Designing a minibinder against an IS200-like transposase domain

A surface that mixes arginines with small nonpolar residues poses two chemical problems at once. Arginine is long, flexible and charged, and burying it requires compensation for the water it gives up. Alanine and glycine offer little to grip and leave the backbone exposed. Such a surface, on a transposase IS200-like domain-containing protein, was the target of a 73-residue helical minibinder.

Target sequence: MPMPRRPRLEASGFPLHITQRGVNRAATFIDPGDYSRYLHWLAEAFAEHHVALHAYVLMGNHVHLLATPSRPGALSKAMGQLGRRYVLSFNQRHERTGTLWEGRFRSCLVDSDRYALAVCRYIELNPVRAALAARPEDYPWSSVHHHLGRRSDPLVTPHPSFLALGTDPRQRIETYRHLLVDSLPDEELAAIREYMRQERALGSPRFQSMLEASLGQVASTRPRGRPRKNATKKDSTG

Starting binder: MTKEEKIYYILEDSGLTEEEIKEFFKEAKEVAKNGTEEEFKEFMKKYFKALQGEDEKELENLLKYLYDYFKNN

This is the structural model for those sequences.
């Protein structure tokens, strides 16, 4: 690695947006059995290491999860166990050897009060944004079916921001369904993407300042290709 | 949002990196300029397992638009 690896940003009670992708654009899921096995190992690892899973989507070559670990370090242990068991299964089923994942999972700490629901929607709308499905419920391998009340998914622990959509379960489902009809605003999409790319803390400036003070780690994003101070010109071109 | 920007974000949400997306645009131009519309559609299916969410006529119109776009750019 050409740059020093930073400690993962974690804070008790706050969820993480997690991504992991296959090497070199390779498929990480070839058939329905692969998706089912990943979900099986996900359930086992997250239960064993006390990580609450709030949302997921399994895309053909990558995954997104929204999860709250019980303590710092629990997520890394859970993801490590899941990854080892899934890679062995995948390699055996498809008669291959070697690594499946491009590297360690990426993660972005999420401000529960402000952004957890937006990230949940972002995850569950990914198949629509990727042109894999017309509607989120048309894609089989996500937590959306649980949140829409179409099936009970034992993997999913509803996040408090979802529960806050209403006191009546049917009202929560209906409200969430309406929220899924619209795309996220472009500004929210850009923030979710950039904070994940830089593995920072998605939230208000106040949230980020609190984390920086308590953890001693950088929590906000930096503009690409320019100095932090005294920059008057943006000169990056593609 | 332009058609090119829509394609960019579809690819990004499909898990491609910025470098991989640049390679896609390069290959799409090559296929569109040097191949038939059918060859372009097969190339697109390779990258987009499900160009769905549109009816059959709208899907064909989108693919034709993309073919003409890449052929001329």
């Amino acid at each position: 690695m050409p740059m020093p690896r930073r400690p993962r940003l974690e804070a008790s009670g706050f969820p993480l947006h997690i991504t992991q992708r296959g090497v070199n654009r390779a498929a990480t899921f070839i058939d329905p059995g692969d998706y089912s096995r990943y979900l099986h190992w996900l359930a086992e690892a997250f239960a064993e290491h006390h990580v609450a899973l709030h949302a997921y989507v399994l895309m053909g070559n990558h995954v997104h999860l929204l999860a709250t670990p019980s303590r710092p370090g629990a997520l890394s242990k859970a993801m490590g166990q899941l990854g080892r068991r899934y890679v062995l299964s995948f390699n055996q089923r498809h008669e291959r050897t070697g690594t499946l994942w491009e590297g360690r999972f990426r993660s972005c700490l999420v401000d529960s009060d402000r952004y957890a629901l937006a990230v949940c929607r972002y995850i569950e709308l990914n198949p629509v944004r990727a042109a894999l499905a017309a509607r989120p419920e048309d894609y089989p391998w996500s937590s959306v079916h649980h949140h829409l009340g179409r099936r009970s998914d034992p993997l999913v622990t509803p996040h408090p921001s979802f529960l806050a959509l209403g006191t009546d379960p049917r009202q929560r489902i209906e409200t969430y369904r309406h929220l899924l009809v619209d795309s996220l605003p472009d500004e929210e999409l850009a923030a979710i993407r950039e904070y994940m790319r830089q593995e920072r803390a998605l939230g208000s400036p106040r949230f980020q300042s609190m984390l920086e003070a308590s953890l001693g780690q950088v929590a906000s994003t930096r503009p690409r290709g320019r100095p932090r101070k005294n920059a008057t010109k943006k000169d990056s071109t593609g | 949002m332009t058609k090119e920007e829509k394609i960019y974000y579809i690819l990004e949400d499909s898990g491609l990196t910025e470098e991989e997306i640049k390679e896609f645009f390069k290959e799409a131009k090559e296929v569109a300029k040097n191949g038939t519309e059918e060859e372009f559609k097969e190339f697109m299916k390779k990258y987009f397992k499900a160009l769905q969410g549109e009816d059959e006529k709208e899907l064909e119109n989108l693919l034709k638009y993309l073919y003409d776009y890449f052929k001329n750019n």

All structures and outcomes here were computed, and none was confirmed by experiment. Each design was made from the incumbent, the best design up to that point, and compared with it. Mutations always refer to the binder.

1. The first design combined Ser14→Ala, Glu54→Asp and Glu58→Tyr. Ser14, in helix 1, made a backbone hydrogen bond to target Asn61, while neither glutamate had a steady partner. The result was predicted to be a far better binder and became the incumbent. Ala14 kept the bond, Asp54 grazed target Pro32, and Tyr58 in helix 4 lay against target Leu132, Tyr139 and Pro140. Binder Asn61 and Leu62 gained hydrogen bonds to the backbones of target Leu132 and Ala131, respectively. An aromatic ring plausibly suited this nonpolar patch, although the three mutations shared the credit.

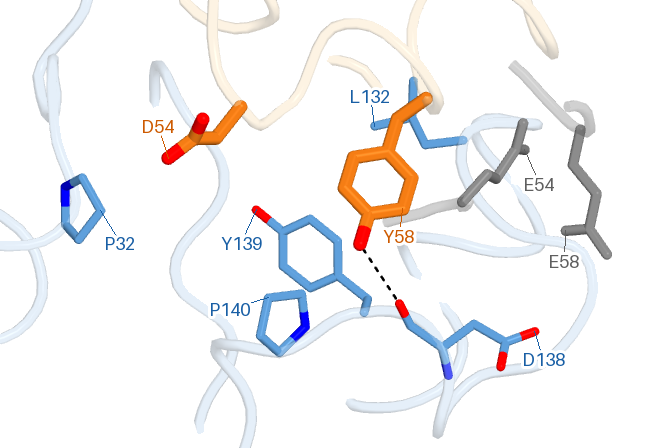
Glu58→Tyr and Glu54→Asp near target Pro32, Leu132, Tyr139 and Pro140, with the old binder laid onto the new pose (old side chains gray, new ones orange, target residues blue). The close-ups each come from a single predicted structure, whose polar contacts are dashed; only those that persist from model to model count as bonds in the text.

2. Ala50→Ile changed a loop residue that rested on target Ala27 and Gly60. With isoleucine in place, the binder was expected to bind far worse. No reliable pose emerged, perhaps because a branched side chain could not fit so near the target backbone.

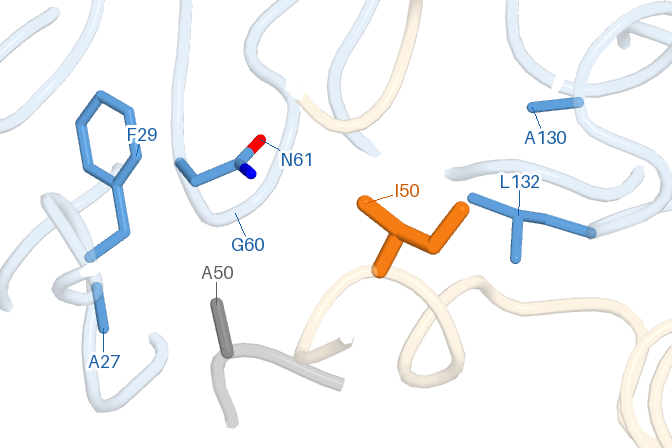
Ala50→Ile, laid onto the earlier pose, near target Ala27, Phe29 and Gly60.

3. Asp13→Glu, Ala50→Leu and Leu62→Ile came together. Asp13 formed salt bridges with target Arg129 and Arg193, Ala50 met target Ala27 and Gly60, and Leu62 engaged target Ala131 and Leu132. In the prediction, this set greatly underperformed the incumbent. The binder could not be placed with confidence. Crowding at position 50 may have recurred, but the longer acid or the altered branching could also have been responsible.

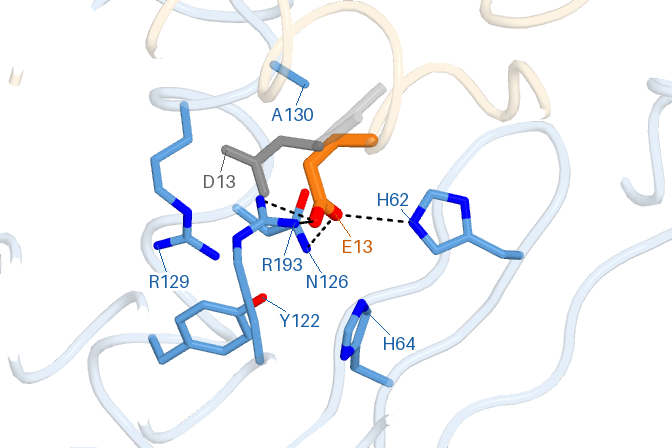
Asp13→Glu with target His62, Arg129, Ala130 and Arg193.

4. Tyr58→Glu restored the original residue where the ring had covered target Leu132, Tyr139 and Pro140. The modelled variant performed worse than the incumbent. Glu58 reached only Leu132, and binder Asn61 and Leu62 lost their hydrogen bonds to the target backbone. This reversal isolated a contribution from tyrosine, which probably helped to seat helix 4.

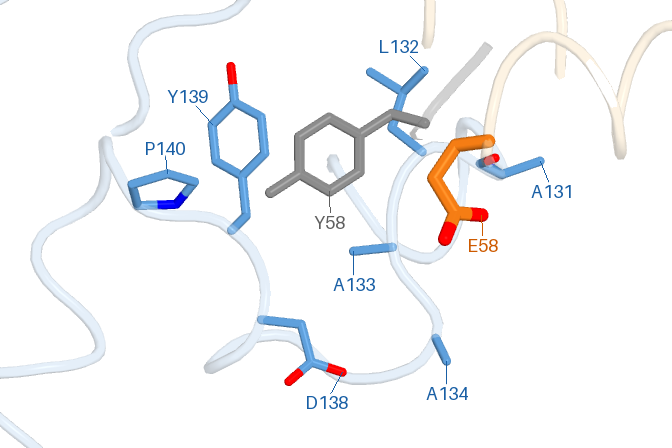
Tyr58→Glu beside target Leu132, Tyr139 and Pro140.

5. Gly15→Leu added a side chain in the loop after helix 1, where glycine made a backbone hydrogen bond to target Arg21. The prediction was a far poorer binder, with no dependable pose. Glycine fits tight spaces and adopts backbone angles that strain other residues, and either property may have mattered.

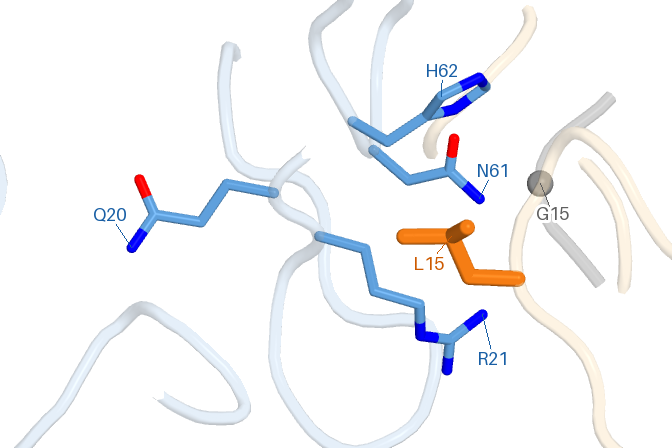
Gly15→Leu, laid onto the earlier pose, near target Arg21, Asn61 and His62.

6. Ile10→Met and Asn61→Leu were next combined with Gly15→Leu. Ile10 touched target Ala130, binder Asn61 bonded to the backbone of target Leu132, and Gly15 bonded to target Arg21. With these mutations, computed binding was far worse and the pose was uncertain. Leu15 alone could have accounted for this, so the other two could not be judged.

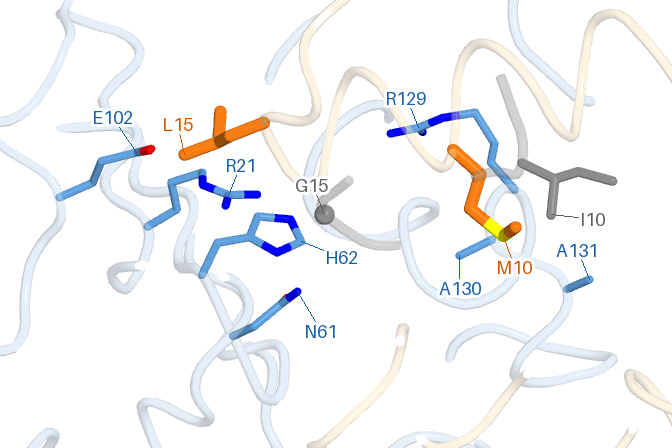
Gly15→Leu and Ile10→Met, laid onto the earlier pose, near target Arg21, His62 and Ala130.

7. Gly15→Ser put a small polar residue at the same backbone contact with target Arg21. It was predicted to underperform the incumbent. Serine kept the bond and also touched target His62, so the contacts did not explain the loss. Its penalty was milder than leucine's, consistent with a cramped turn that preferred glycine.

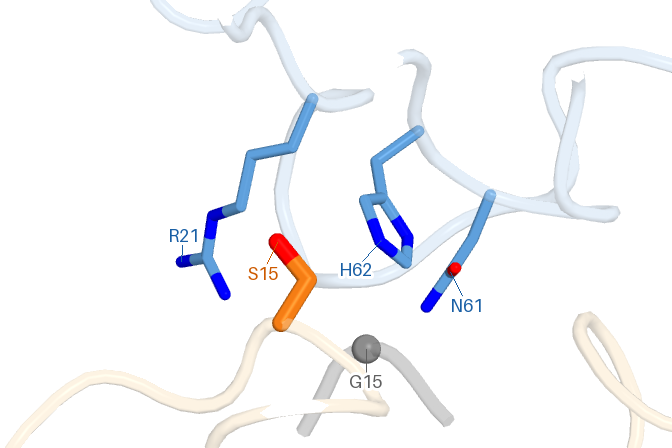
Gly15→Ser beside target Arg21, Asn61 and His62.

8. Ala14→Lys altered the end of helix 1, where alanine made a backbone hydrogen bond to target Asn61. The variant performed far worse in the calculation and found no convincing pose. A long cationic side chain may have been crowded here, or repelled by the site's arginines.

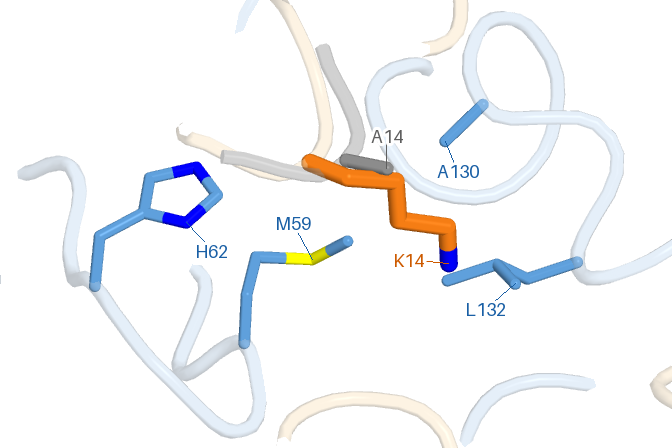
Ala14→Lys, laid onto the earlier pose, near target Met59, His62, Ala130 and Leu132.

9. Ile10→Val, Asp13→Asn and Ala50→Met changed, respectively, a contact with target Ala130, the salt bridges to target Arg129 and Arg193, and the fit against target Ala27 and Gly60. This was computed to be a far poorer binder, without a trustworthy pose. Lost charge at 13 and added bulk at 50 were plausible causes, but the three effects could not be separated.

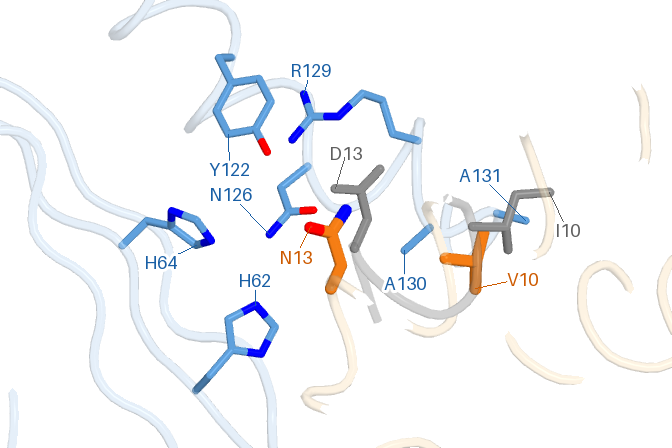
Asp13→Asn and Ile10→Val, laid onto the earlier pose, near target Asn126, Arg129 and Ala130.

10. Ile10→Val alone removed one carbon from the helix 1 side chain resting on target Ala130. With valine in place, the binder was expected to bind far worse. Val10 still met Ala130, but the pose shifted, separating binder Ala50 from target Gly60 and binder Tyr58 from target Leu132 and Tyr139. The cost apparently arose at these other contacts.

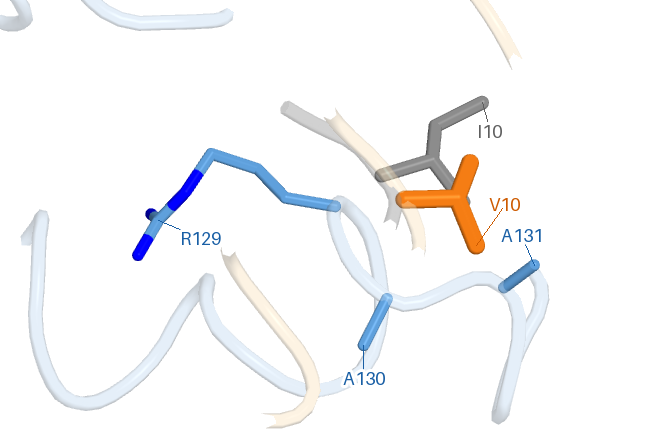
Ile10→Val beside target Arg129, Ala130 and Ala131.

11. Tyr9→Gln replaced a helix 1 ring that lay against target Arg193. The design was predicted to fall far short of the incumbent, and its placement was unresolved. An aromatic face offers arginine a broad packing surface, which flexible glutamine probably could not supply.

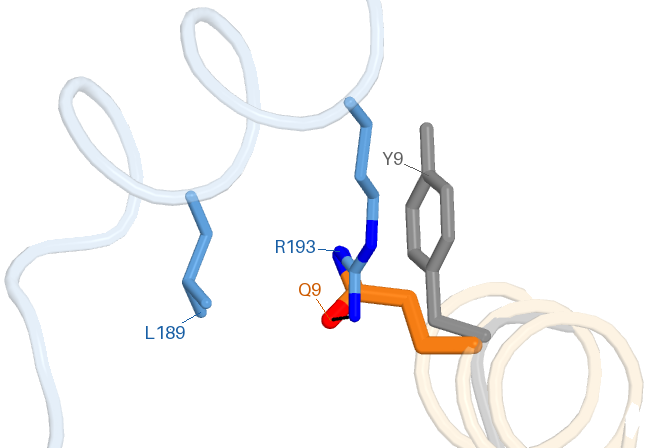
Tyr9→Gln with target Leu189 and Arg193.

12. Ile10→Ala cut the side chain touching target Ala130 to a methyl group. The modelled variant performed better and became the incumbent. Ala10 kept the contact, binder Met1 gained a backbone hydrogen bond to target Asp186, and the bond to target Asn61 passed from binder Ala14 to Gly15. Helix 1 may have settled more favorably, although size alone could not explain why valine had fared so badly.

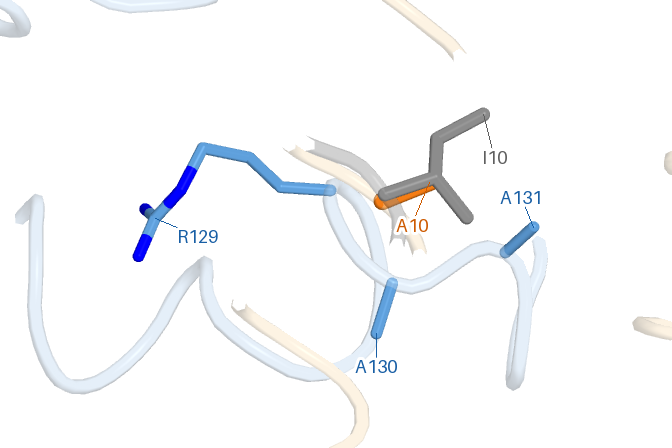
Ile10→Ala beside target Arg129, Ala130 and Ala131.

13. Glu20→Asp shortened a helix 2 acid that formed salt bridges with target Arg21 and Arg25. This gave a better predicted binder, which was carried forward. Asp20 still lay against Arg25 and paired with its charge, but no longer bridged to Arg21. The contacts did not explain the gain, though a shorter side chain may cost less entropy to immobilize.

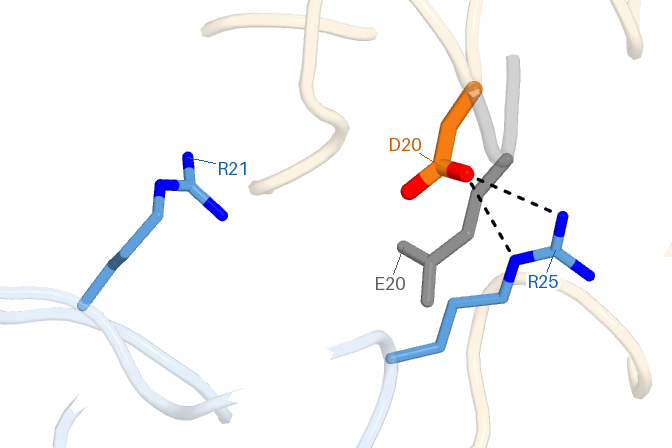
Glu20→Asp with target Arg21 and Arg25.

14. Lys49→Pro changed a loop residue that only brushed target Arg25 and Ala27. With proline in place, the binder was expected to bind better, and it became the incumbent. Pro49 and binder Leu16 now rested on Arg25, while binder Glu23 lost its salt bridge to it. Proline may have helped by stiffening the loop and removing a positive charge near the arginine.

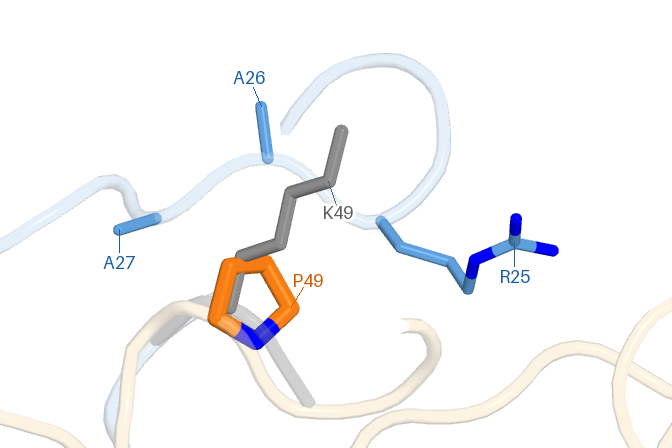
Lys49→Pro beside target Arg25, Ala26 and Ala27.

15. Ala10→Val revisited the contact with target Ala130. In the prediction it roughly matched the incumbent, which was retained. Val10 kept the contact, binder Met1 lost its hydrogen bond to target Asp186, and binder Glu23 regained its bridge to target Arg25. Valine's effect therefore seemed to depend on the background, which now included Asp20 and Pro49.

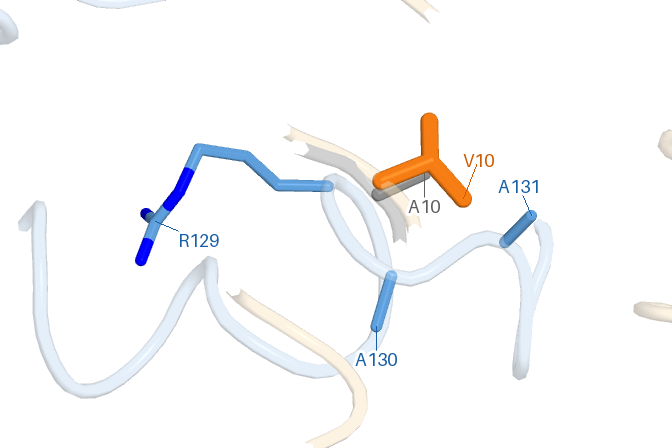
Ala10→Val beside target Arg129, Ala130 and Ala131.

16. Ala10→Phe introduced a ring where the methyl group had met target Ala130. The computed variant performed far worse. Phe10 also reached target Ala131, but the pose moved. Despite a new salt bridge from binder Glu12 to target Arg197, binder Met1 lost its bond to target Asp186 and binder Asp54 left target Pro32. The ring probably wedged the binder out of position.

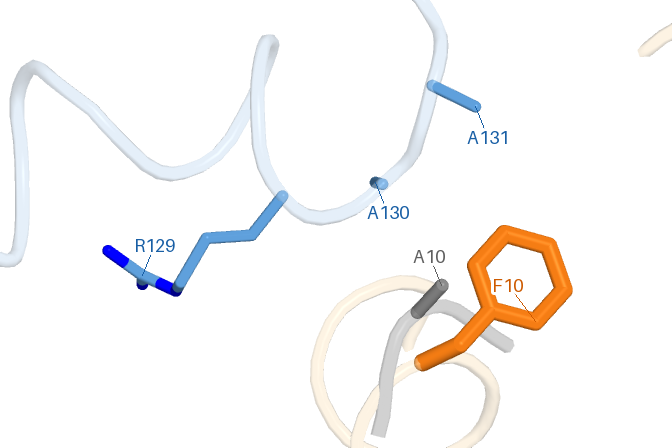
Ala10→Phe beside target Arg129, Ala130 and Ala131.

17. Leu51→Ile moved the branch point of a loop residue in glancing contact with target Leu132. The result was predicted to be a far poorer binder. Ile51 had no steady target partner, and binder Ala50 lost target Ala27, although helix 4 gained contacts. Branching next to the backbone may have distorted the loop.

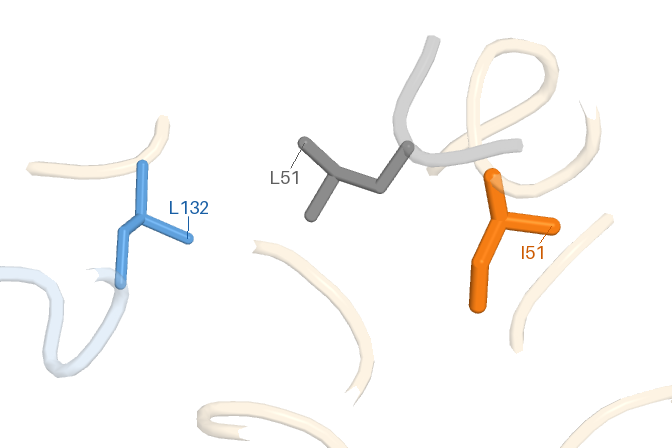
Leu51→Ile near target Leu132.

The best design overall was design 14, carrying Ile10→Ala, Ser14→Ala, Glu20→Asp, Lys49→Pro, Glu54→Asp and Glu58→Tyr. It was predicted to bind far better than the starting binder, through a confidently modelled interface.

Final sequence: MTKEEKIYYALEDAGLTEEDIKEFFKEAKEVAKNGTEEEFKEFMKKYFPALQGDDEKYLENLLKYLYDYFKNN

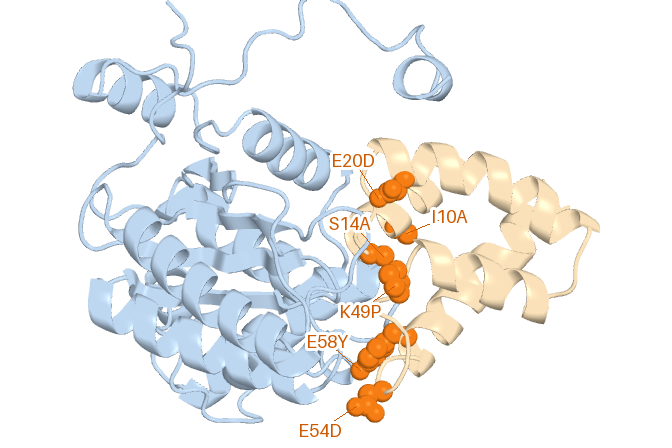
The final complex, with the target pale blue, the binder pale orange and side chains that differ from the start as orange spheres.

The predictions favored a binder that met the target's arginines with acids and rings: Tyr9 against target Arg193, Asp13 bridging target Arg129 and Arg193, and Asp20 and Pro49 against target Arg25. They also favored aromatic Tyr58 over target Leu132 and Tyr139, with binder Asn61 and Leu62 bonding to the nearby target backbone. Close approaches suited small binder residues, namely glycine at 15 and alanine at 10, 14 and 50, with valine tolerated at 10 only in the later background. The changes to avoid were added bulk at 15 or 50, phenylalanine at 10, lysine at 14, isoleucine in place of Leu51, and loss of the ring at 9 or 58.